Redesigning a minibinder against Schizosaccharomyces pombe Tum1

The target was the probable 3-mercaptopyruvate sulfurtransferase (tum1) of Schizosaccharomyces pombe.

Target sequence: MFSVGKKISFILPIKGVLQKLKDNAQKTVLLDATWYLPTDTKNGKKEYLESRLPGAQYFDIDEAKDHKNPLPHMLPPADEFASYVGKLGIDRNTNVIIYDRKGFFSSPRVFWTFKVFGHEHVFLFPNAFNAWKTEGLELETGEPRTPKPVVYEGAKLNKDLVASFDDIVKVIESPDAAGVHIVDARAHERFLGNVPESRPGLASGHIPTSINIPFTETTAAGITAPKPEEDLEKVFSSHGLTDKSVPIITSCGSGVTASVLFAALKECGFKDVRVYDESWSGYGKRANEDSSLLATGP

Starting minibinder, 80 residues: DKYVRIRISGVDPELLRKFAEMVIRIAEKYGVKVEIYVDGDTIEITLRGLSEDTAEWLIFELRWLAWELGIKVEVEFRKE

The two are predicted to dock like this:
């Protein structure tokens, strides 16, 4: 038993959100990070323009990315991140509270992005719209509020939160010596290699040594919230993840659902968690050309 | 009576079978009844016994699954 002291959660209930919004000593910005699949009939920006939590700004995952990289949703350069969030009125000292309309789907990706660039005052608000309504609070409609732009200083990529392809290769080549768990958030059939990948040129299967925890195992029904911490611990321990000090790298198709696992693991007190930002979109191409990079089956 | 209906055509039969198996597991998660109809290369899956909230959660999860598998699906929700 290693845990001592009181844990401070970055996942806020509505009471904690309202407390930070009332605090005049430190600015708080709500971010709507709603993102839907391209094939979905819904559009996150359109929904934001129709209604939002009062004063929320929209964080567009498809805009705040590396536009020079052909892979989907890659982290932007640090200076472009700083410029983007500064236009939303966010500086280094701003409390950032992130929600999405599904509850706990795309907001963890934005949470991770802020952490990667060294923003420590960042929080998640799952099930935000239901919680808001239950508290008797009204949504904001009409034209969104225009933030006063600020300068965001000191954005620097934290390599301790991001895994590279080279990091993955080191784990594969020396799995016992590395002592790192690679955790795949994708659907089980994709992990097994039992279905073709939707993107051309990607191998079907998984990273050797990796284990599969489809991200929906960590969420409540309908992905509205993470499971309670005690249930999350059961999920992780059933997959052999019990030592909170062992390094973990999360992966998925393109880095969105790997960030759901990142947030769930951090909530359970895992100390060293990184997201493999390329995920299968980058790795699967390499594995198609080099069979030593590919595993299939259980 | 409320239902979610999924219609898929023009997809490899093995992939259709795997998709249907996954839909059955999702339906069990939500406690809903599943009816499956197969006509040639077309599968129609109907999920019954659900509230509007459950339907929205099911539709999102089903669209996510279809996207992961590269399957185009037609999804509808109806109240009878």
């Amino acid at each position: 038993m290693f845990s001592v002291g009181k844990k401070i959660s970055f996942i806020l209930p509505i009471k904690g959100v309202l407390q930070k919004l009332k605090d005049n000593a430190q600015k708080t910005v709500l971010l709507d990070a709603t993102w839907y699949l391209p094939t979905d009939t819904k559009n996150g920006k359109k929904e934001y323009l129709e209604s939002r939590l009062p004063g929320a700004q929209y964080f567009d995952i498809d805009e705040a990315k590396d536009h020079k990289n052909p892979l989907p949703h890659m982290l932007p350069p640090a200076d472009e991140f700083a410029s983007y969030v500064g236009k939303l009125g966010i500086d280094r000292n701003t409390n950032v509270i992130i929600y999405d309309r599904k509850g706990f789907f795309s907001s963890p990706r934005v949470f991770w992005t802020f952490k990667v660039f060294g923003h420590e005052h960042v929080f998640l608000f799952p099930n935000a719209f239901n919680a808001w309504k239950t508290e008797g609070l009204e949504l904001e409609t009409g034209e969104p509020r225009t933030p006063k732009p600020v300068v965001y200083e000191g954005a620097k990529l934290n390599k301790d939160l991001v895994a590279s392809f080279d990091d993955i290769v080191k784990v594969i080549e020396s799995p016992d010596a590395a002592g790192v768990h690679i955790v795949d958030a994708r659907a089980h059939e994709r992990f097994l290699g039992n279905v073709p990948e939707s993107r051309p040129g990607l191998a079907s299967g998984h990273i050797p040594t990796s284990i599969n925890i489809p991200f929906t195992e960590t969420t409540a029904a309908g992905i509205t919230a993470p499971k309670p911490e005690e249930d999350l611990e059961k999920v992780f321990s059933s997959h052999g993840l019990t030592d909170k000090s062992v390094p973990i790298i999360t992966s998925c198709g393109s880095g969105v659902t790997a960030s759901v696992l990142f947030a769930a693991l951090k909530e359970c007190g895992f100390k060293d968690v990184r997201v493999y930002d390329e995920s299968w979109s980058g790795y699967g191409k390499r594995a198609n050309e080099d069979s030593s990079l590919l595993a299939t089956g259980p | 009576d409320k239902y979610v209906r999924i219609r898929i055509s023009g997809v490899d039969p093995e992939l259709l079978r795997k998709f249907a198996e996954m839909v059955i597991r999702i339906a069990e998660k939500y406690g809903v009844k599943v009816e499956i109809y197969v006509d040639g290369d077309t599968i129609e899956i109907t999920l019954r016994g659900l509230s509007e909230d459950t339907a929205e959660w099911l539709i999102f999860e089903l669209r996510w699954l279809a996207w992961e598998l590269g399957i185009k699906v037609e999804v509808e929700f109806r109240k009878e």

All structures and effects on binding described here came from computation, and none was measured.

Round 1 made the changes Met22→Leu/Glu61→Tyr/Trp67→Tyr, the first in binder helix 1 and the others in helix 2. The starting design had no reliable placement on the target, so the old residues had no assignable partners. The variant ranked far higher and became the reference, the design to build on and compare against. Tyr61 now lay against target Thr216 and Tyr67 against the target loop of Leu37, Pro38 and Thr39, while Leu22 made no lasting contact. Replacing a charge with an aromatic ring at 61 may have helped seat the helix, but the three effects could not be separated.

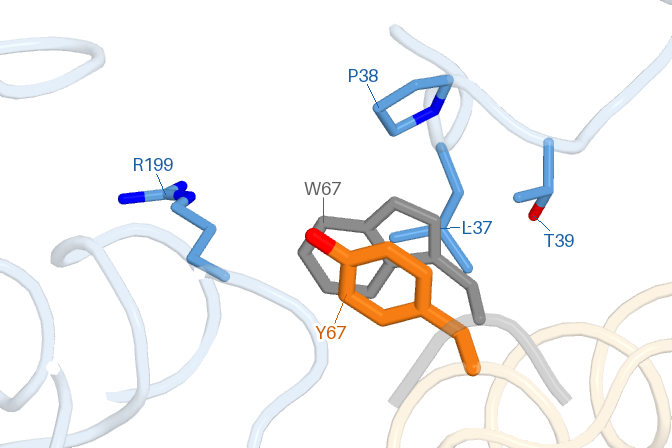
Trp67→Tyr, with the old side chain gray, the new one orange, and target Leu37, Pro38, Thr39 and Arg199 blue. The close-ups each come from a single predicted structure, whose polar contacts are dashed; some don't hold up in repeat predictions, and the text doesn't count them.

Round 2 tried Thr42→Lys/Val75→Ile in binder strands 3 and 4, where neither residue engaged the target. It ranked about level with the reference and was set aside. The new side chains also stayed out of the interface, and binder Trp57 lost its contact with target Ile223 at no evident cost.

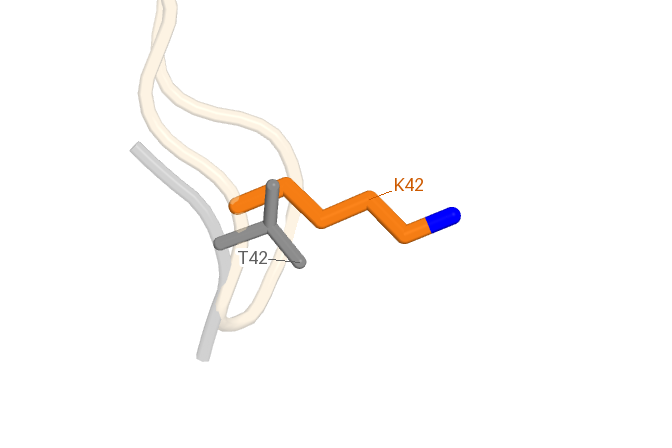
Thr42→Lys, with no target residue near enough to draw.

Round 3 introduced Val11→Met/Gly40→Asn at two binder loop positions without stable target partners. The ranking hardly moved, and the reference stood. Neither replacement found a partner, while packing lapsed between binder Trp57 and target Ile223 and between binder Glu68 and target Arg186, suggesting that those contacts counted for little.

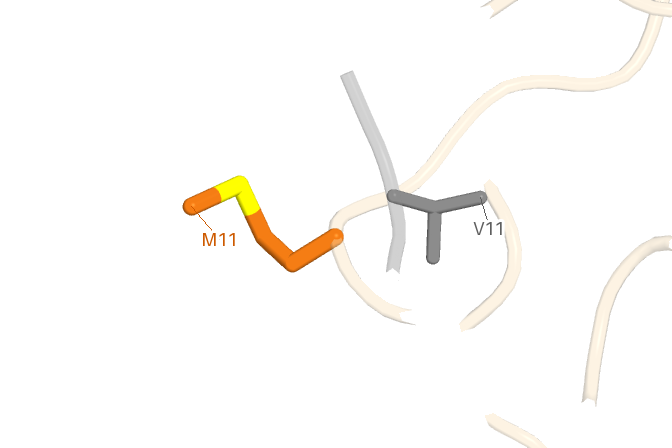
Val11→Met, with no target residue within drawing range.

Round 4 combined Leu22→Glu/Asp39→Glu/Tyr67→Trp. Binder Leu22 and Asp39, the latter in strand 2, lay outside the interface, whereas Tyr67 touched target Leu37, Pro38 and Thr39. The result was superior by the score and became the reference. Trp67 kept those partners, reached target Ser198 and Arg199, and made a backbone hydrogen bond to Ser198, while neither glutamate engaged the target. Binder Trp64 gained target Phe105, binder Trp57 shifted from target Ile223 to Thr224, and binder Leu69 let go of target Val195. The larger ring may have helped by spanning two target loops, although it was not tested alone.

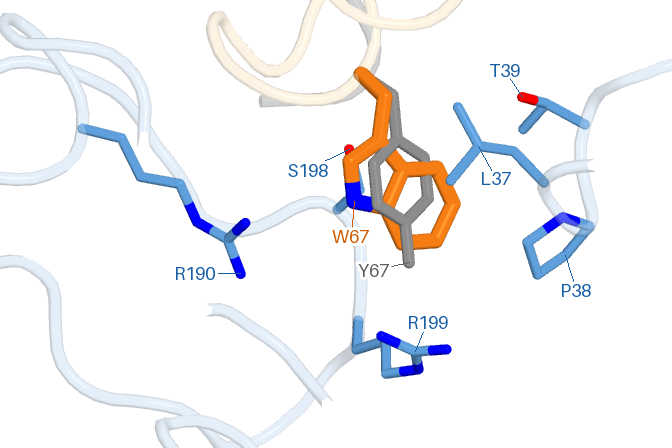
Tyr67→Trp beside target Leu37, Pro38, Thr39, Arg190, Ser198 and Arg199.

Round 5 made Lys18→Asn/Asp53→His/Phe60→Met/Glu68→Trp. In binder helix 1, Lys18 had formed a salt bridge with target Glu189. In helix 2, Asp53 had grazed target Asn130, Phe60 had nestled among target Tyr36, Lys102, Phe105 and Ile223, and Glu68 had paired with target Arg190 and hydrogen-bonded to the backbone of target Ala187. The variant ranked far lower and was dropped. It could no longer be placed reliably on the target. Removing charge pairs and a well-surrounded aromatic ring together probably stripped away important anchors, though no single change could be blamed.

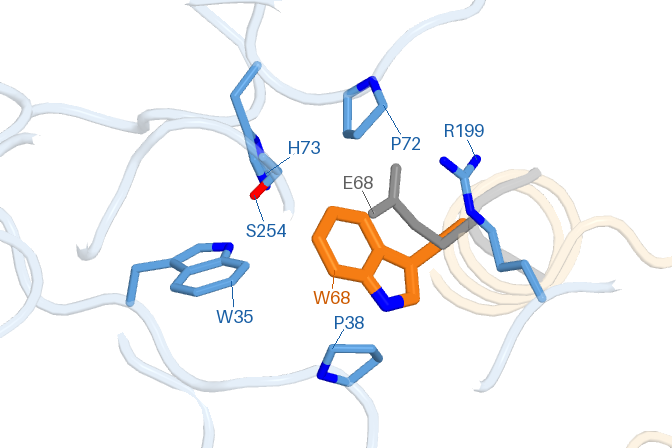
Glu68→Trp, with the old binder laid onto the new pose, near target Trp35, Pro38, Pro72, His73, Arg199 and Ser254.

Round 6 brought Lys29→Leu/Val32→Ile/Glu39→Asp/Trp67→Tyr/Val75→Ile. Of these binder residues only Trp67 had touched the target, at Leu37 through Thr39, Ser198 and Arg199. The design ranked slightly higher and took over as the reference. Tyr67 held only the Leu37 to Thr39 stretch, and the other new residues, including Leu29 in helix 1 and Ile32 in the following loop, had no steady partners. Binder Leu15 gained target Glu189, and binder Trp64 lost target Phe105.

These contacts did not readily explain the gain. With 39 and 67 restored, the design differed from that of round 1 only at 22, 29, 32 and 75, all outside the interface, so those changes may together have favored the binder's own fold.

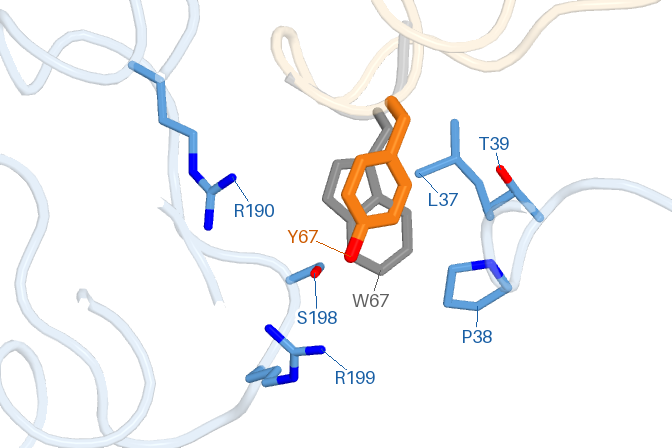
Trp67→Tyr beside target Leu37, Pro38, Thr39, Arg190, Ser198 and Arg199.

Round 7 tested Lys33→Glu alone, at a binder strand 2 position with no regular target contact. It was about equal by the score and was not kept. Glu33 made no contact either. Salt bridges appeared from binder Glu56 to target Lys42 and Lys102 and from binder Arg63 to target Asp40, so additional modelled ion pairs did not necessarily lift a design.

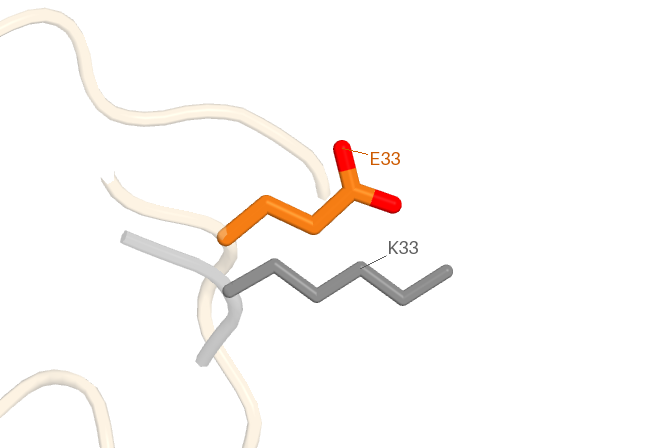
Lys33→Glu, with no target residue close enough to show.

Round 8 made Gly70→Trp in the loop after binder helix 2, where the glycine had just brushed target Val195. The variant was inferior by the score and was discarded. Trp70 lay across target Pro196, Glu197 and Ser198, and polar contacts formed elsewhere, but binder Leu15, Trp64 and Tyr67 lost target Glu189, Thr216 and Leu37, respectively. The bulky ring may have nudged the binder out of position, or the turn may have needed glycine's backbone freedom.

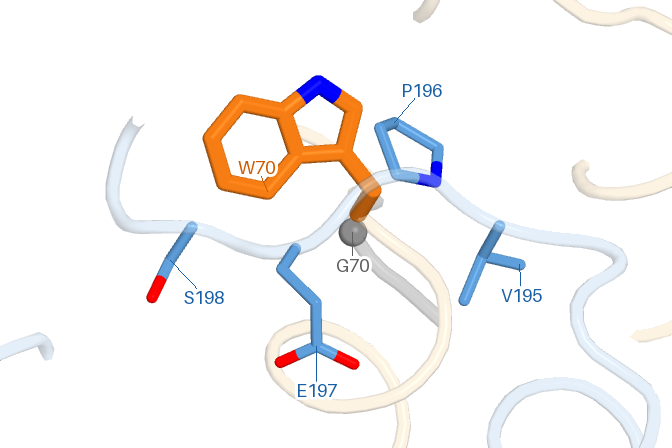
Gly70→Trp beside target Val195, Pro196, Glu197 and Ser198.

Round 9 combined Asp12→Asn/Asp41→Gly/Glu56→Asp. In the reference, binder loop residue Asp12 skimmed target Asn194, while Asp41 in another loop and Glu56 in helix 2 had no consistent partners. The design was slightly superior by the score and was carried forward. Asp56 formed a salt bridge with target Lys102, Asn12 still skimmed Asn194, Gly41 stayed clear, and binder Trp64 regained target Phe105. The shorter acid may have held the lysine with less loss of flexibility. However, Glu56 had made that bridge in round 7 without benefit, so the loop changes could equally have contributed.

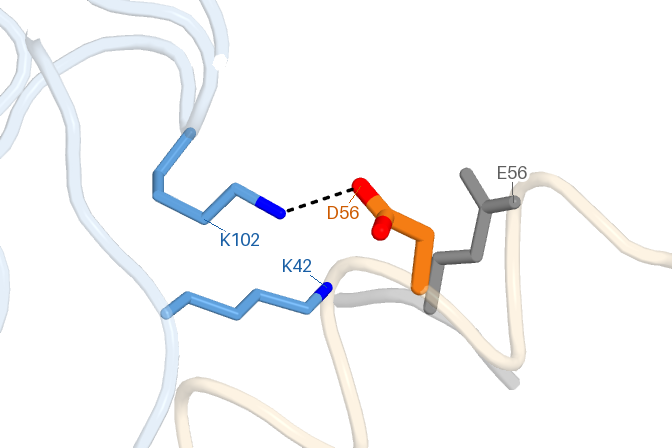
Glu56→Asp with target Lys42 and Lys102.

Round 10 tried Gly40→Asn/Leu69→Met. Binder Gly40 had no target partner, and Leu69, at the end of helix 2, rested against target Glu189. The ranking was essentially unchanged, and the reference stayed. Met69 only grazed target Glu189 and Val195, and Asn40 remained uninvolved. Binder Tyr67 gained a hydrogen bond to target Ser198 as binder Leu15 lost target Val195, so small effects may have cancelled.

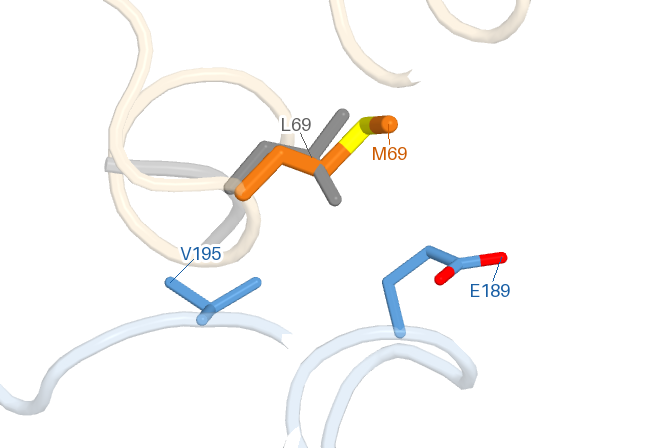
Leu69→Met near target Glu189 and Val195.

Round 11 made Lys2→Val/Asp53→Tyr. Binder Lys2, in strand 1, was outside the interface, while Asp53 by now formed a salt bridge with target Lys133. The variant ranked on a par with the reference and was not adopted. Val2 found no partner, but Tyr53 hydrogen-bonded to target Asn127 and leaned on target Asn130. Binder Tyr61, Trp64 and Tyr67 picked up target Gly222, Ile223 and Pro38, respectively, while binder Leu15 lost target Val195 and Trp64 lost target Phe105. This looked like an even trade.

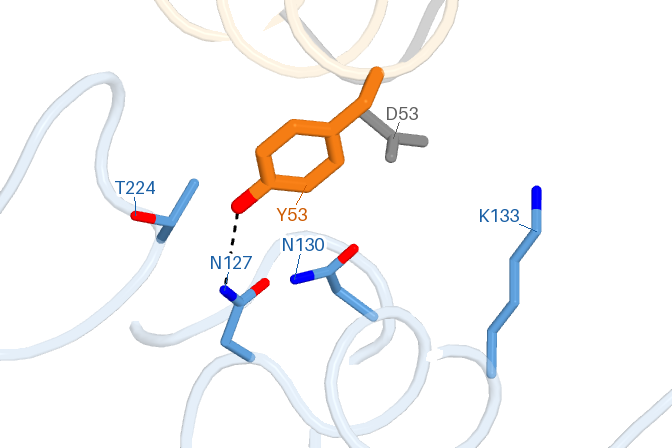
Asp53→Tyr among target Asn127, Asn130, Lys133 and Thr224.

Round 12 introduced Leu15→Arg/Arg63→Tyr. Leu15, in binder helix 1, had sat against target Glu189 and Val195, and Arg63, in helix 2, against target Asp40. The design was far inferior by the score and was rejected. Arg15 made only glancing contact with target Asn194, Val195 and Pro196, as did Tyr63 with target Leu37 and Asp40. Binder Trp64 lost target Phe105, and new hydrogen bonds from binder Tyr30 and Tyr67 to the target's Ala221 backbone and Ser198 did not compensate. A compact hydrophobic residue probably suited Val195, and a positive charge Asp40, but either change could have dominated the loss.

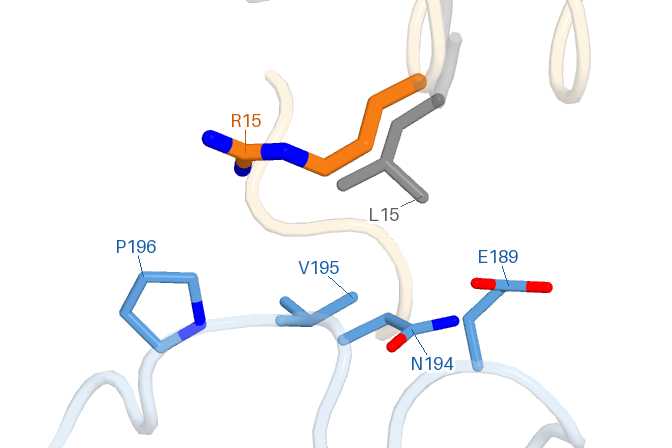
Leu15→Arg near target Glu189, Asn194, Val195 and Pro196.

Round 13 isolated Asp53→Tyr, again replacing the binder's salt-bridge partner for target Lys133. It ranked about the same, leaving the reference in place. Tyr53 once more engaged target Asn127 and Asn130, binder Tyr61 gained target Gly222, and binder Trp64 exchanged target Phe105 for Ile223. This polar patch apparently accepted either an acid or a hydrogen-bonding ring.

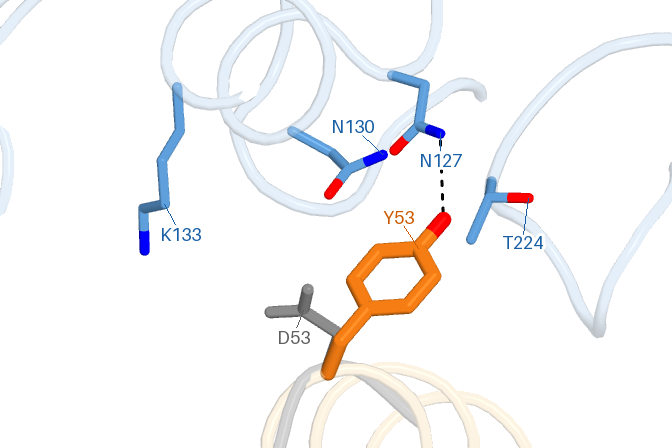
Asp53→Tyr with target Asn127, Asn130, Lys133 and Thr224.

Round 14 tested Asp39→Glu in binder strand 2, where the aspartate had no target partner. The two designs were comparable by the score, and the reference was retained. Glu39 also stayed out of contact, though binder Trp64 lost target Thr216. The length of this acid therefore probably mattered little in rounds 4 and 6.

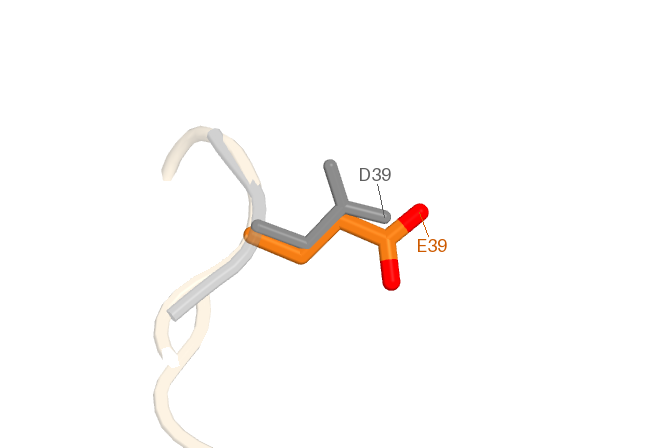
Asp39→Glu, with no target residue near enough to appear.

The best design was that of round 9, which built on rounds 1, 4 and 6. It ranked far higher than the start and had a confidently predicted interface. Its net changes were Met22→Glu/Glu61→Tyr from rounds 1 and 4, Lys29→Leu/Val32→Ile/Trp67→Tyr/Val75→Ile from round 6, and Asp12→Asn/Asp41→Gly/Glu56→Asp from round 9.

Final sequence: DKYVRIRISGVNPELLRKFAEEVIRIAELYGIKVEIYVDGGTIEITLRGLSEDTADWLIFYLRWLAYELGIKVEIEFRKE

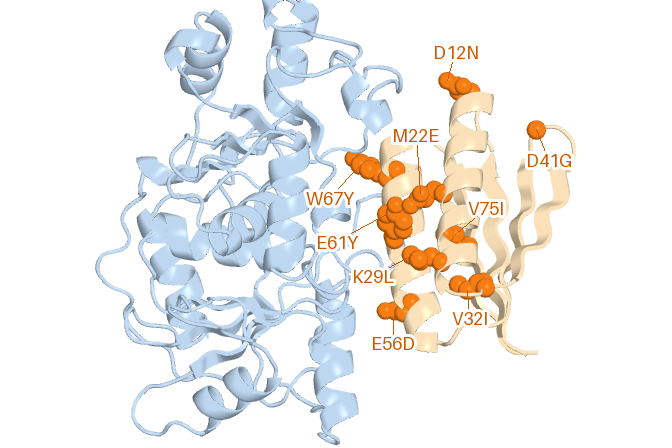
The final complex, with the target pale blue, the binder pale orange, and side chains that differ from the start as orange spheres.

For this target, the predictions favored an aromatic face on binder helix 2. Trp57 met target Ala221, Gly222 and Thr224; Phe60 met target Tyr36, Lys102, Phe105 and Ile223; Tyr61 met target Thr216; and Trp64 met target Leu37, Phe105, Ala187, Phe215 and Thr216. Either tyrosine or tryptophan served at 67, against the target's Leu37 loop. Complementary charges surrounded this face, with binder Lys18, Asp56, Arg63 and Glu68 facing target Glu189, Lys102, Asp40 and Arg190, respectively. Leucine suited binder position 15 beside target Val195, while 53 accepted aspartate or tyrosine and 69 leucine or methionine.

The predictions disfavored tryptophan in place of binder Gly70, the joint replacement of Leu15 and Arg63, and the set of changes that removed Lys18, Asp53, Phe60 and Glu68. Most of these preferences rested on grouped changes, but together they favored preserving the aromatic face and its charged rim over adding contacts at the edges.